Interviewer: The target is a DUF6265 family protein from Brevundimonas, possibly one domain of it: MLISFLAVAQVATSPVPSDLDWLAGYWLSCDNGREVAEYWSDARGGVLFNTTVNLRGDRVASERTMMAMVEGRLSFVYEPTGPNVVFPMTGLEGRRAVFENAENDFPQRVIYSRDGDVLTGRIEGTIDGQPQAMEWVYQSAELNARCPES

The starting binder is an antibody Fv: VH: QVQLVQSGAEVKKPGSSVKVSCKASGGTSSNFAISWVRQAPGQGLEWMGGIDTFFGVTNYAQKFQGRVTITADESTSTAYMELSSLRSEDTAVYYCARIKIPEYARGRPSRAYLDIWGQGTTVTVSS VL: QSALTQPASVSASPGQSITISCTGTSSDSGRMPYISWYQQHPGKAPKLLIFDVDKRASGVSHRFSGSKSGNTASLTISGLQAEDEADYYCSSHLYIVYQVFGTGTKVTVL

Predicted complex (target, then binder):
């Protein structure tokens, strides 16, 4: 009730970075020798910082993202080596946050949701006129935990 | 220098299936990414699907969804493309090509490209 | 079915320059983020020429150059030579492995 009231569009409260503090933690996904880990800070100076690391064998890939206020709107921000890509929030219900950028070729939507110790990250959009989606399911883990046998 | 070597030509009847292999030689990693592209006689290049073992991603062109299965065996550095319910219009040369992915980019379009191509596999579907 | 449209053919005499266009449709949101170009001689597999819009692959002549403006990428072949007679395809990767090819352009050297 209280969280639903805060999410109602006619209330003058807008989502703030600390509304996403449920993202904070170390999130680990283990699948057939692939390890994906997401580190999320809590809100620090109005920003939640993320590093995502993919490991398989002796190869690594990483990316940096954040949740930050951009032009007055709480946003998911992807920090590639070039200009940032910004996805403003379009919905927050409990522990489900939706961020959108219709101008991006793919994805146009980023979704984070949490149920207990399970975090789900999902990207969605249209490629060549057809809907496409990709999803990662993580368990909460001790900081720097590794997948078994990795 | 990496080479992609494909399995030999096939002649198939309508309604059957074909499975084409694509073996990478000269590579060192158990991780690789392969695109499958076909070309009907006198026609252009048509993307069918691709697989990347590092990110664990497989995608298919919508036209082939439900008829194509792309897999990989990292221990032999071999990718496979299987096309079922063959029709005469599936007669084509089938290419595999290595996908080079300069960086992981979840939130933006890929800078990937096809740097190495297999020699092609001719599949003829006739009754 | 392809989202990338190319002219069917282009011809010119040796020594001239030609430009091949590659245009996305509105279904691609009107932009092509990173274009690659491929050359295919008759009976041969395609070969990479240009990646990341304007970067030449190793061993590719400086006569080949790429550019992009808005929803259109271009391949320019300067100083046209007989061996440039081939089919040319643009391609875009939308993420990781998902890609699309252009309709292809046959280049004829007169």

Where does it sit?

Designer: Across a face of strands and neighbouring loops. With H: and L: marking the antibody's sequentially numbered chains, and target residues unprefixed, CDR-H2 lies near R56, CDR-H3 near E63 and Y78, and CDR-L3 near F106 and I127. All structures and binding effects here are model predictions, not laboratory measurements.

Interviewer: The first step is L:P33R, in CDR-L1, where proline rests on D105. What happens?

Designer: Predicted affinity holds steady, so the template, our best design so far, stays. The arginine only grazes P83 and forms no salt bridge with D105.

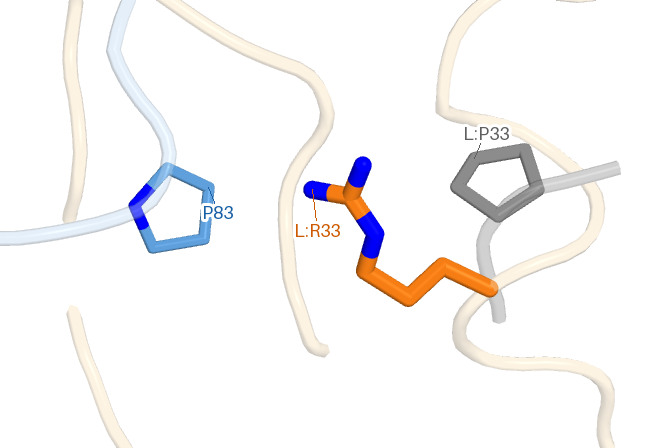
L:P33R near P83, with the old binder overlaid on the new pose; old side chain gray, new orange, target residues blue. In every panel, a dashed line is a polar contact in that particular model; the text counts only contacts that most of the models share.

Interviewer: What about H:F32Q, in CDR-H1? The phenylalanine just brushes R59.

Designer: No real change in affinity is expected. Glutamine finds no lasting partner, and the ring probably contributes little.

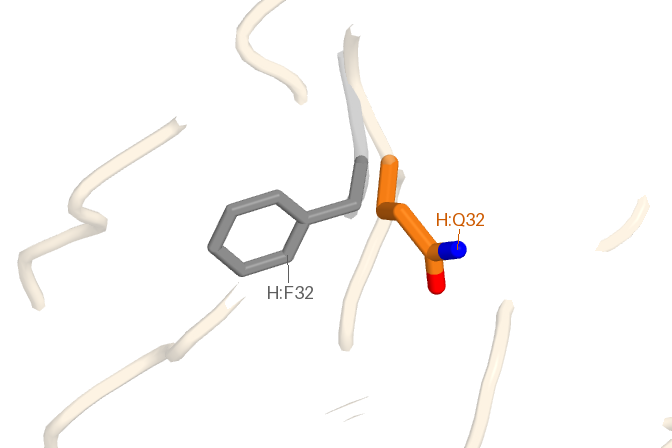
H:F32Q, with no target residue close enough to draw.

Interviewer: And L:P33N, replacing that proline on D105 again?

Designer: The complex is predicted to be about as stable. Asparagine makes no consistent contact, so the proline's packing seems dispensable.

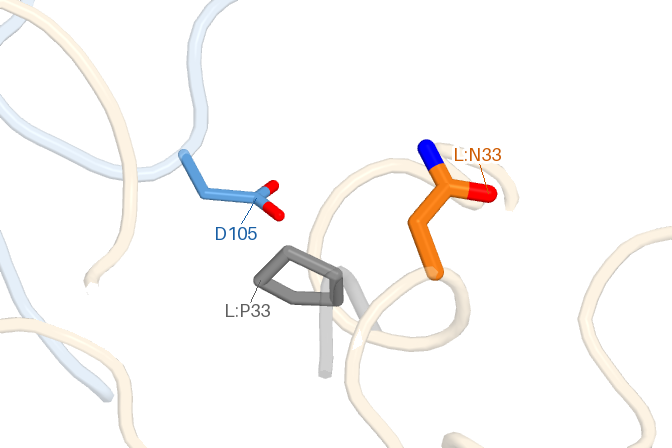
L:P33N beside D105.

Interviewer: H:Y104R changes a CDR-H3 tyrosine that lies against E63 and hydrogen-bonds to Y78 through its backbone.

Designer: Predicted affinity rises sharply, and this becomes the template. Arginine packs against E63 and W136 and forms a salt bridge with E63, while H:R106 gains contacts with T52 and Y78. In this pose, positive charge probably suits the acidic patch.

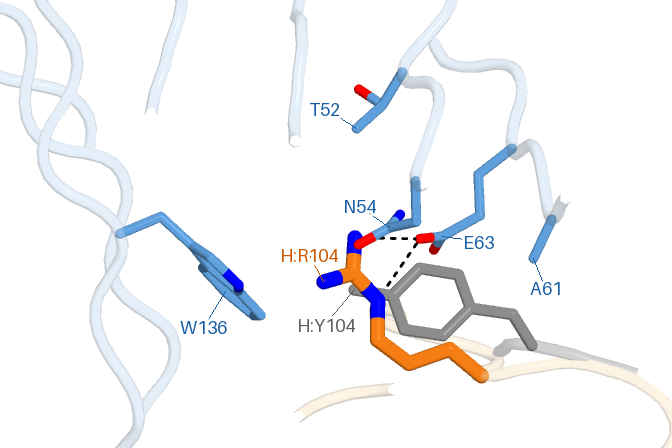
H:Y104R among T52, N54, A61, E63 and W136.

Interviewer: Next, H:R104T replaces that arginine, and L:Y95S a CDR-L3 tyrosine lying on F106 and M134.

Designer: That is expected to be a much weaker binder. Threonine trades E63 and W136 for A61 and the S62 backbone; serine keeps F106 but loses M134. Either loss could be responsible.

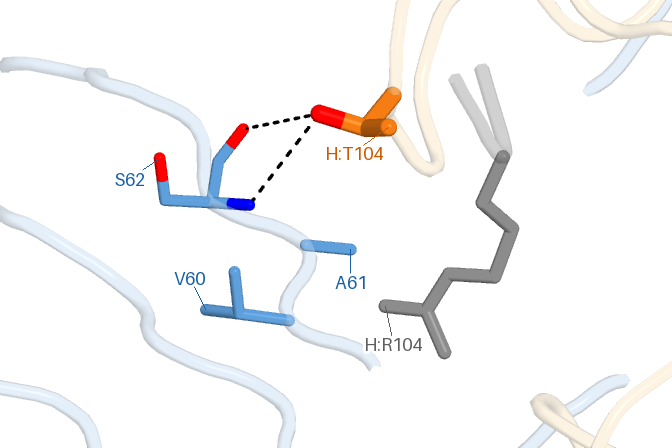
H:R104T near V60, A61 and S62, with the old binder overlaid on the new pose.

Interviewer: How about H:R106K with H:R108I? H:R106 pairs with E38 and E63, hydrogen-bonds to T52 and Y112, and packs on Y78, I123 and W136. H:R108 touches Y78 and the P83 backbone.

Designer: Together they are predicted to destabilize the complex. Lysine keeps the E38 salt bridge but not the E63 one, and isoleucine settles against Y78, P107 and I123. The pose shifts, and H:R104 swaps E63 for E79. Disrupted charge pairing is a plausible cause, though I can't separate the mutations.

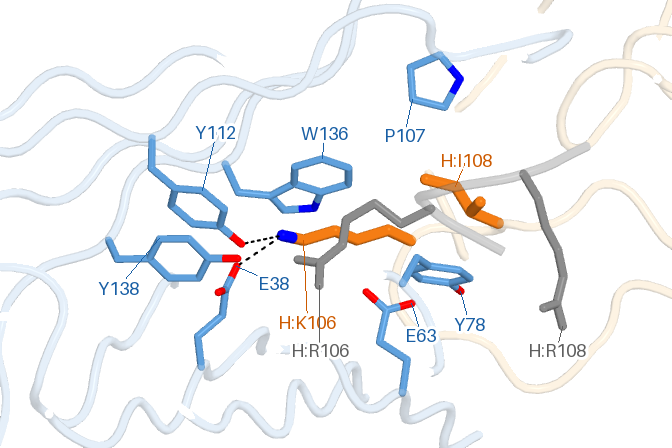
H:R106K and H:R108I with E38, E63, Y78, P107, Y112, W136 and Y138.

Interviewer: Then H:T53R and H:G107S? The CDR-H2 threonine's backbone hydrogen-bonds to R34 and R56, and the glycine's to N104.

Designer: Predicted affinity falls steeply. Serine keeps its backbone bond and adds Y78 and F87, but the new arginine loses both bonds and sits close to R56. Repulsion may contribute, as may the loss of the H:R104 bridge to E63.

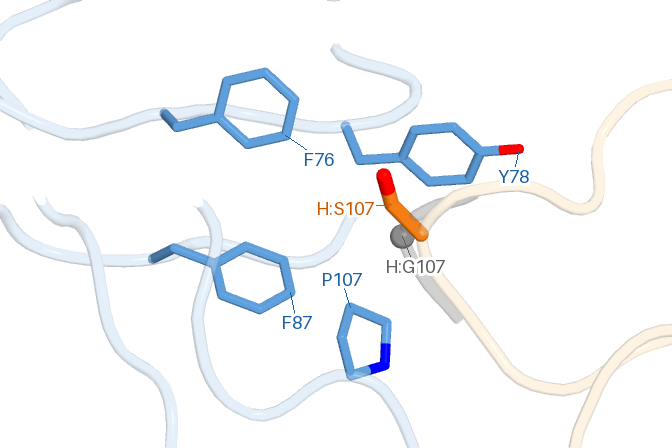
H:G107S near F76, Y78, F87 and P107.

Interviewer: What does H:F54L do? That ring nestles among N54, L55, R56, R59, V60 and A61, with a backbone bond to R34.

Designer: It is expected to reduce affinity greatly. No reliable pose emerges, so I can't describe new contacts. Presumably the broad, flat ring anchors CDR-H2 in a way leucine cannot.

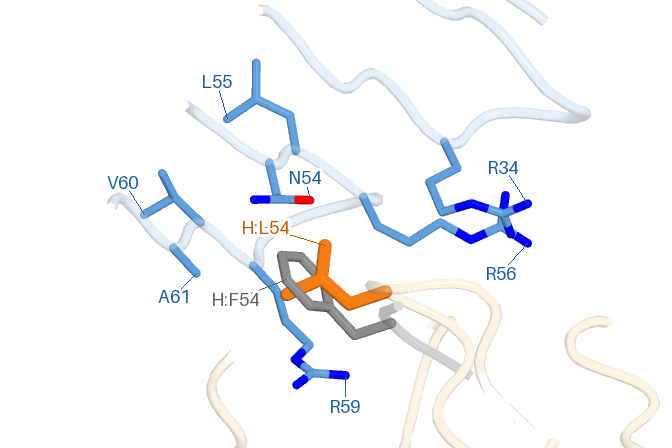
H:F54L with R34, N54, L55, R56, R59, V60 and A61.

Interviewer: Now H:N31E, where a CDR-H1 asparagine hydrogen-bonds to R56, plus H:R108Y, at the arginine touching Y78 and P83.

Designer: A far weaker binder is predicted. Glutamate pairs with R59, and tyrosine packs on Y78, F87, P107 and I123. But H:R104 loses E63 and W136, which may outweigh those gains. Neither mutation can be singled out.

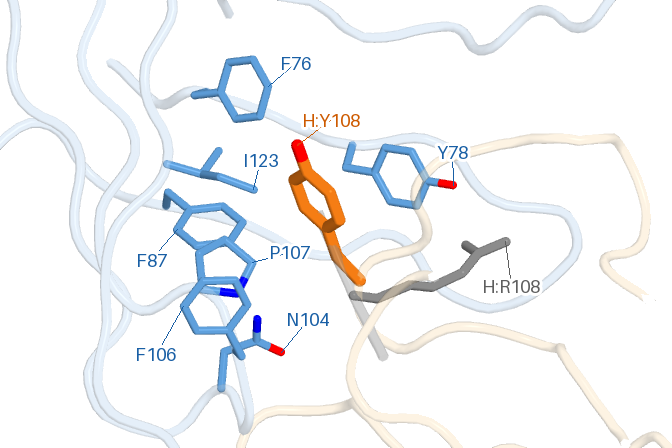
H:R108Y among F76, Y78, F87, N104, F106, P107 and I123.

Interviewer: And H:A105S, where alanine only skims E63 and Y78?

Designer: Predicted affinity falls. Serine skims the same residues plus I123, and H:F54 loses its bond to R34. The contacts don't clearly explain the drop.

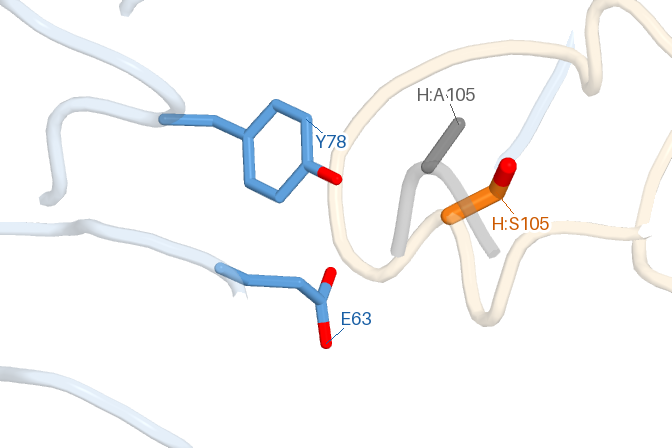
H:A105S beside E63 and Y78.

Interviewer: What if H:R108T alone replaces the arginine at Y78 and P83?

Designer: It is predicted to destabilize the complex. Threonine keeps Y78, but the pose moves, H:R104 loses E63 and W136, and H:G107 loses N104. The long arginine may hold the loop in place.

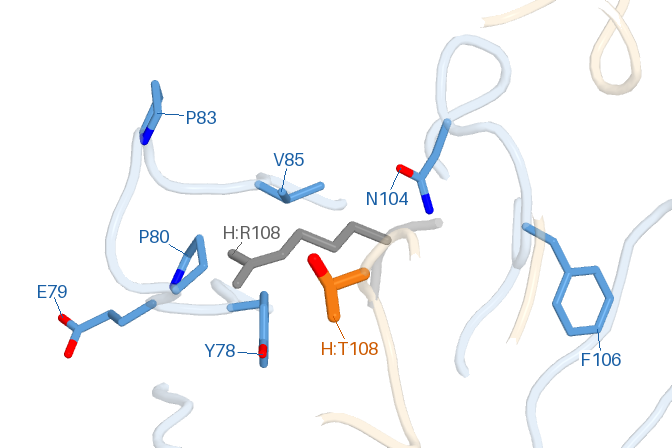
H:R108T with Y78, E79, P80, P83, V85, N104 and F106.

Interviewer: Take H:F32L with H:G107Y. The phenylalanine has no persistent contact now, and the glycine has only its backbone bond to N104.

Designer: The pair is expected to enhance affinity and becomes the template. Tyrosine keeps that bond and packs against T65, F76, Y78, F87, V110 and I123, while leucine stays clear of the target. Filling this largely hydrophobic pocket is the likely reason, though no step isolates it. Meanwhile H:N31 lets go of R56, and H:R104 now lies near R59.

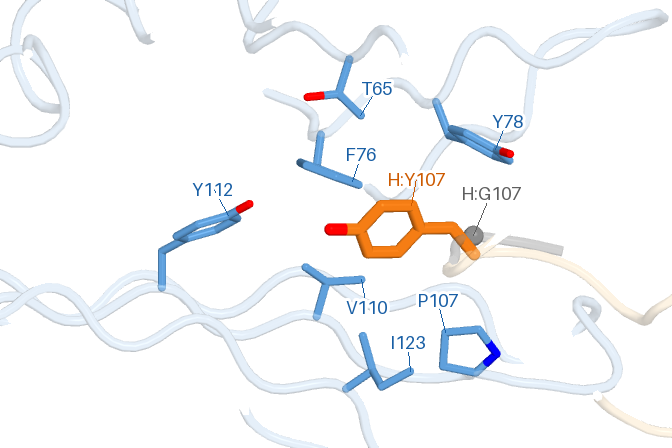
H:G107Y among T65, F76, Y78, P107, V110, Y112 and I123.

Interviewer: In CDR-H2, H:G56W and H:N59Q replace residues that graze R34 and Q132, respectively. Any effect?

Designer: Predicted affinity is essentially unchanged, so neither is kept. Tryptophan lies on R34 and R56, and glutamine brushes I127 and M134. H:T53 and H:F54 lose their backbone bonds to R34, perhaps cancelling the added packing.

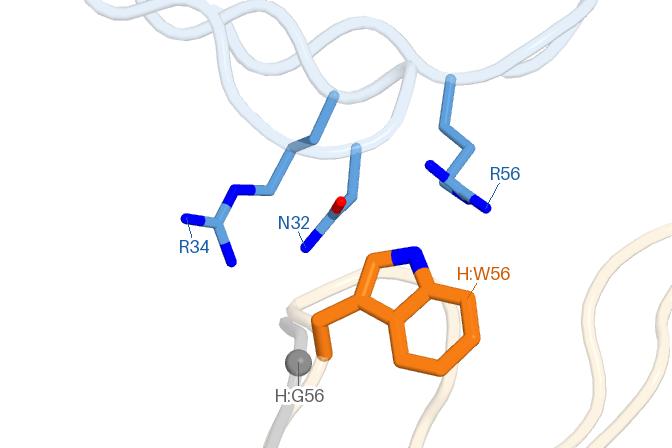
H:G56W near N32, R34 and R56.

Interviewer: H:R104Y restores the original tyrosine, with the arginine currently beside R59. How does it fare?

Designer: It is expected to be a stronger binder, and is the new template. Tyrosine packs on R59, probably relieving repulsion between two positive charges. Arginine's earlier advantage seems to depend on pairing with E63, which it no longer does after the H:F32L and H:G107Y step.

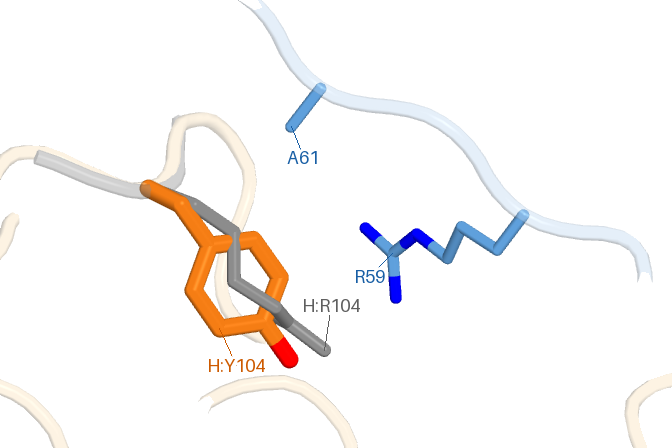
H:R104Y beside R59 and A61.

Interviewer: What of H:T53E, at the threonine whose backbone bonds to R34 and R56?

Designer: Expected affinity stays level, and the template stands. Glutamate keeps only the R34 backbone bond and forms no salt bridge, while H:N31 regains R56. Those changes may balance out.

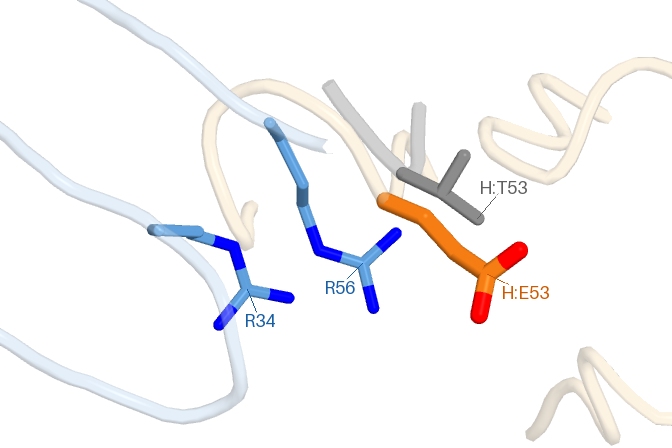
H:T53E with R34 and R56.

Interviewer: And L:Y98L, in CDR-L3, where tyrosine covers I127 and D128?

Designer: That is expected to reduce affinity. Leucine retains only I127, and L:S2 loses its hydrogen bond to D128. The larger ring probably supports this edge of the interface.

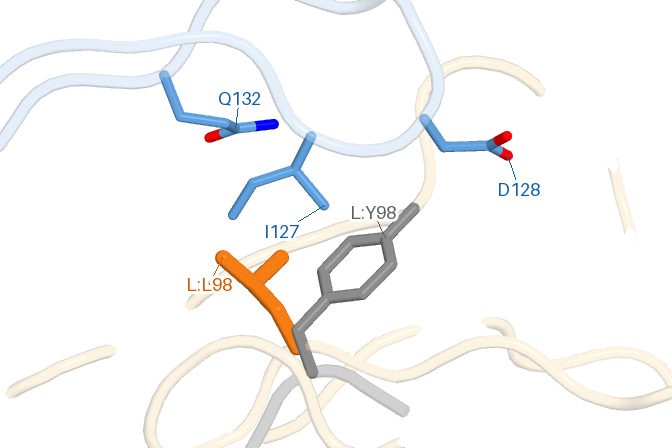
L:Y98L near I127, D128 and Q132.

Interviewer: Which design comes out best overall?

Designer: The template from the H:R104Y step: VH: QVQLVQSGAEVKKPGSSVKVSCKASGGTSSNLAISWVRQAPGQGLEWMGGIDTFFGVTNYAQKFQGRVTITADESTSTAYMELSSLRSEDTAVYYCARIKIPEYARYRPSRAYLDIWGQGTTVTVSS VL: QSALTQPASVSASPGQSITISCTGTSSDSGRMPYISWYQQHPGKAPKLLIFDVDKRASGVSHRFSGSKSGNTASLTISGLQAEDEADYYCSSHLYIVYQVFGTGTKVTVL

It differs from the start only by H:F32L and H:G107Y, yet is predicted to be a much stronger binder, with a confidently modelled interface.

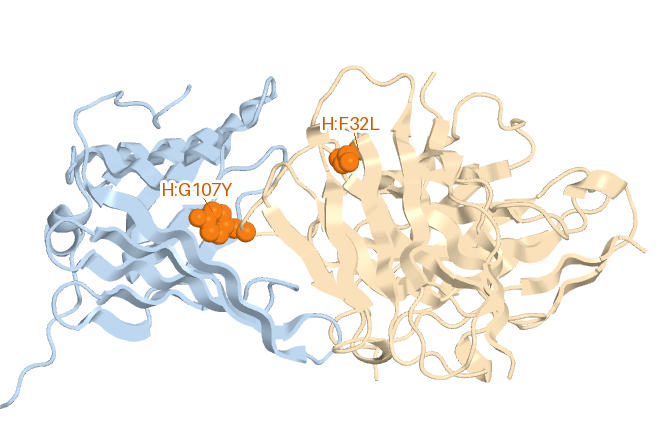
The final complex, target pale blue and binder pale orange, with side chains that differ from the start as orange spheres.

Interviewer: So what does this target want from a binder?

Designer: The predictions favor aromatic rings at H:54, between N54 and A61, at L:98 over I127 and D128, and, with less direct evidence, at H:107 in the F76, Y78 and F87 pocket and L:95 on F106 and M134. They favor keeping arginine at H:106, near E38 and E63, and at H:108 along Y78, with alanine at H:105. At H:104 they prefer arginine when it pairs with E63, and tyrosine when it faces R59. H:32 and L:33 appear tolerant. They argue against shrinking the contacting rings or placing positive charge beside R56 or R59.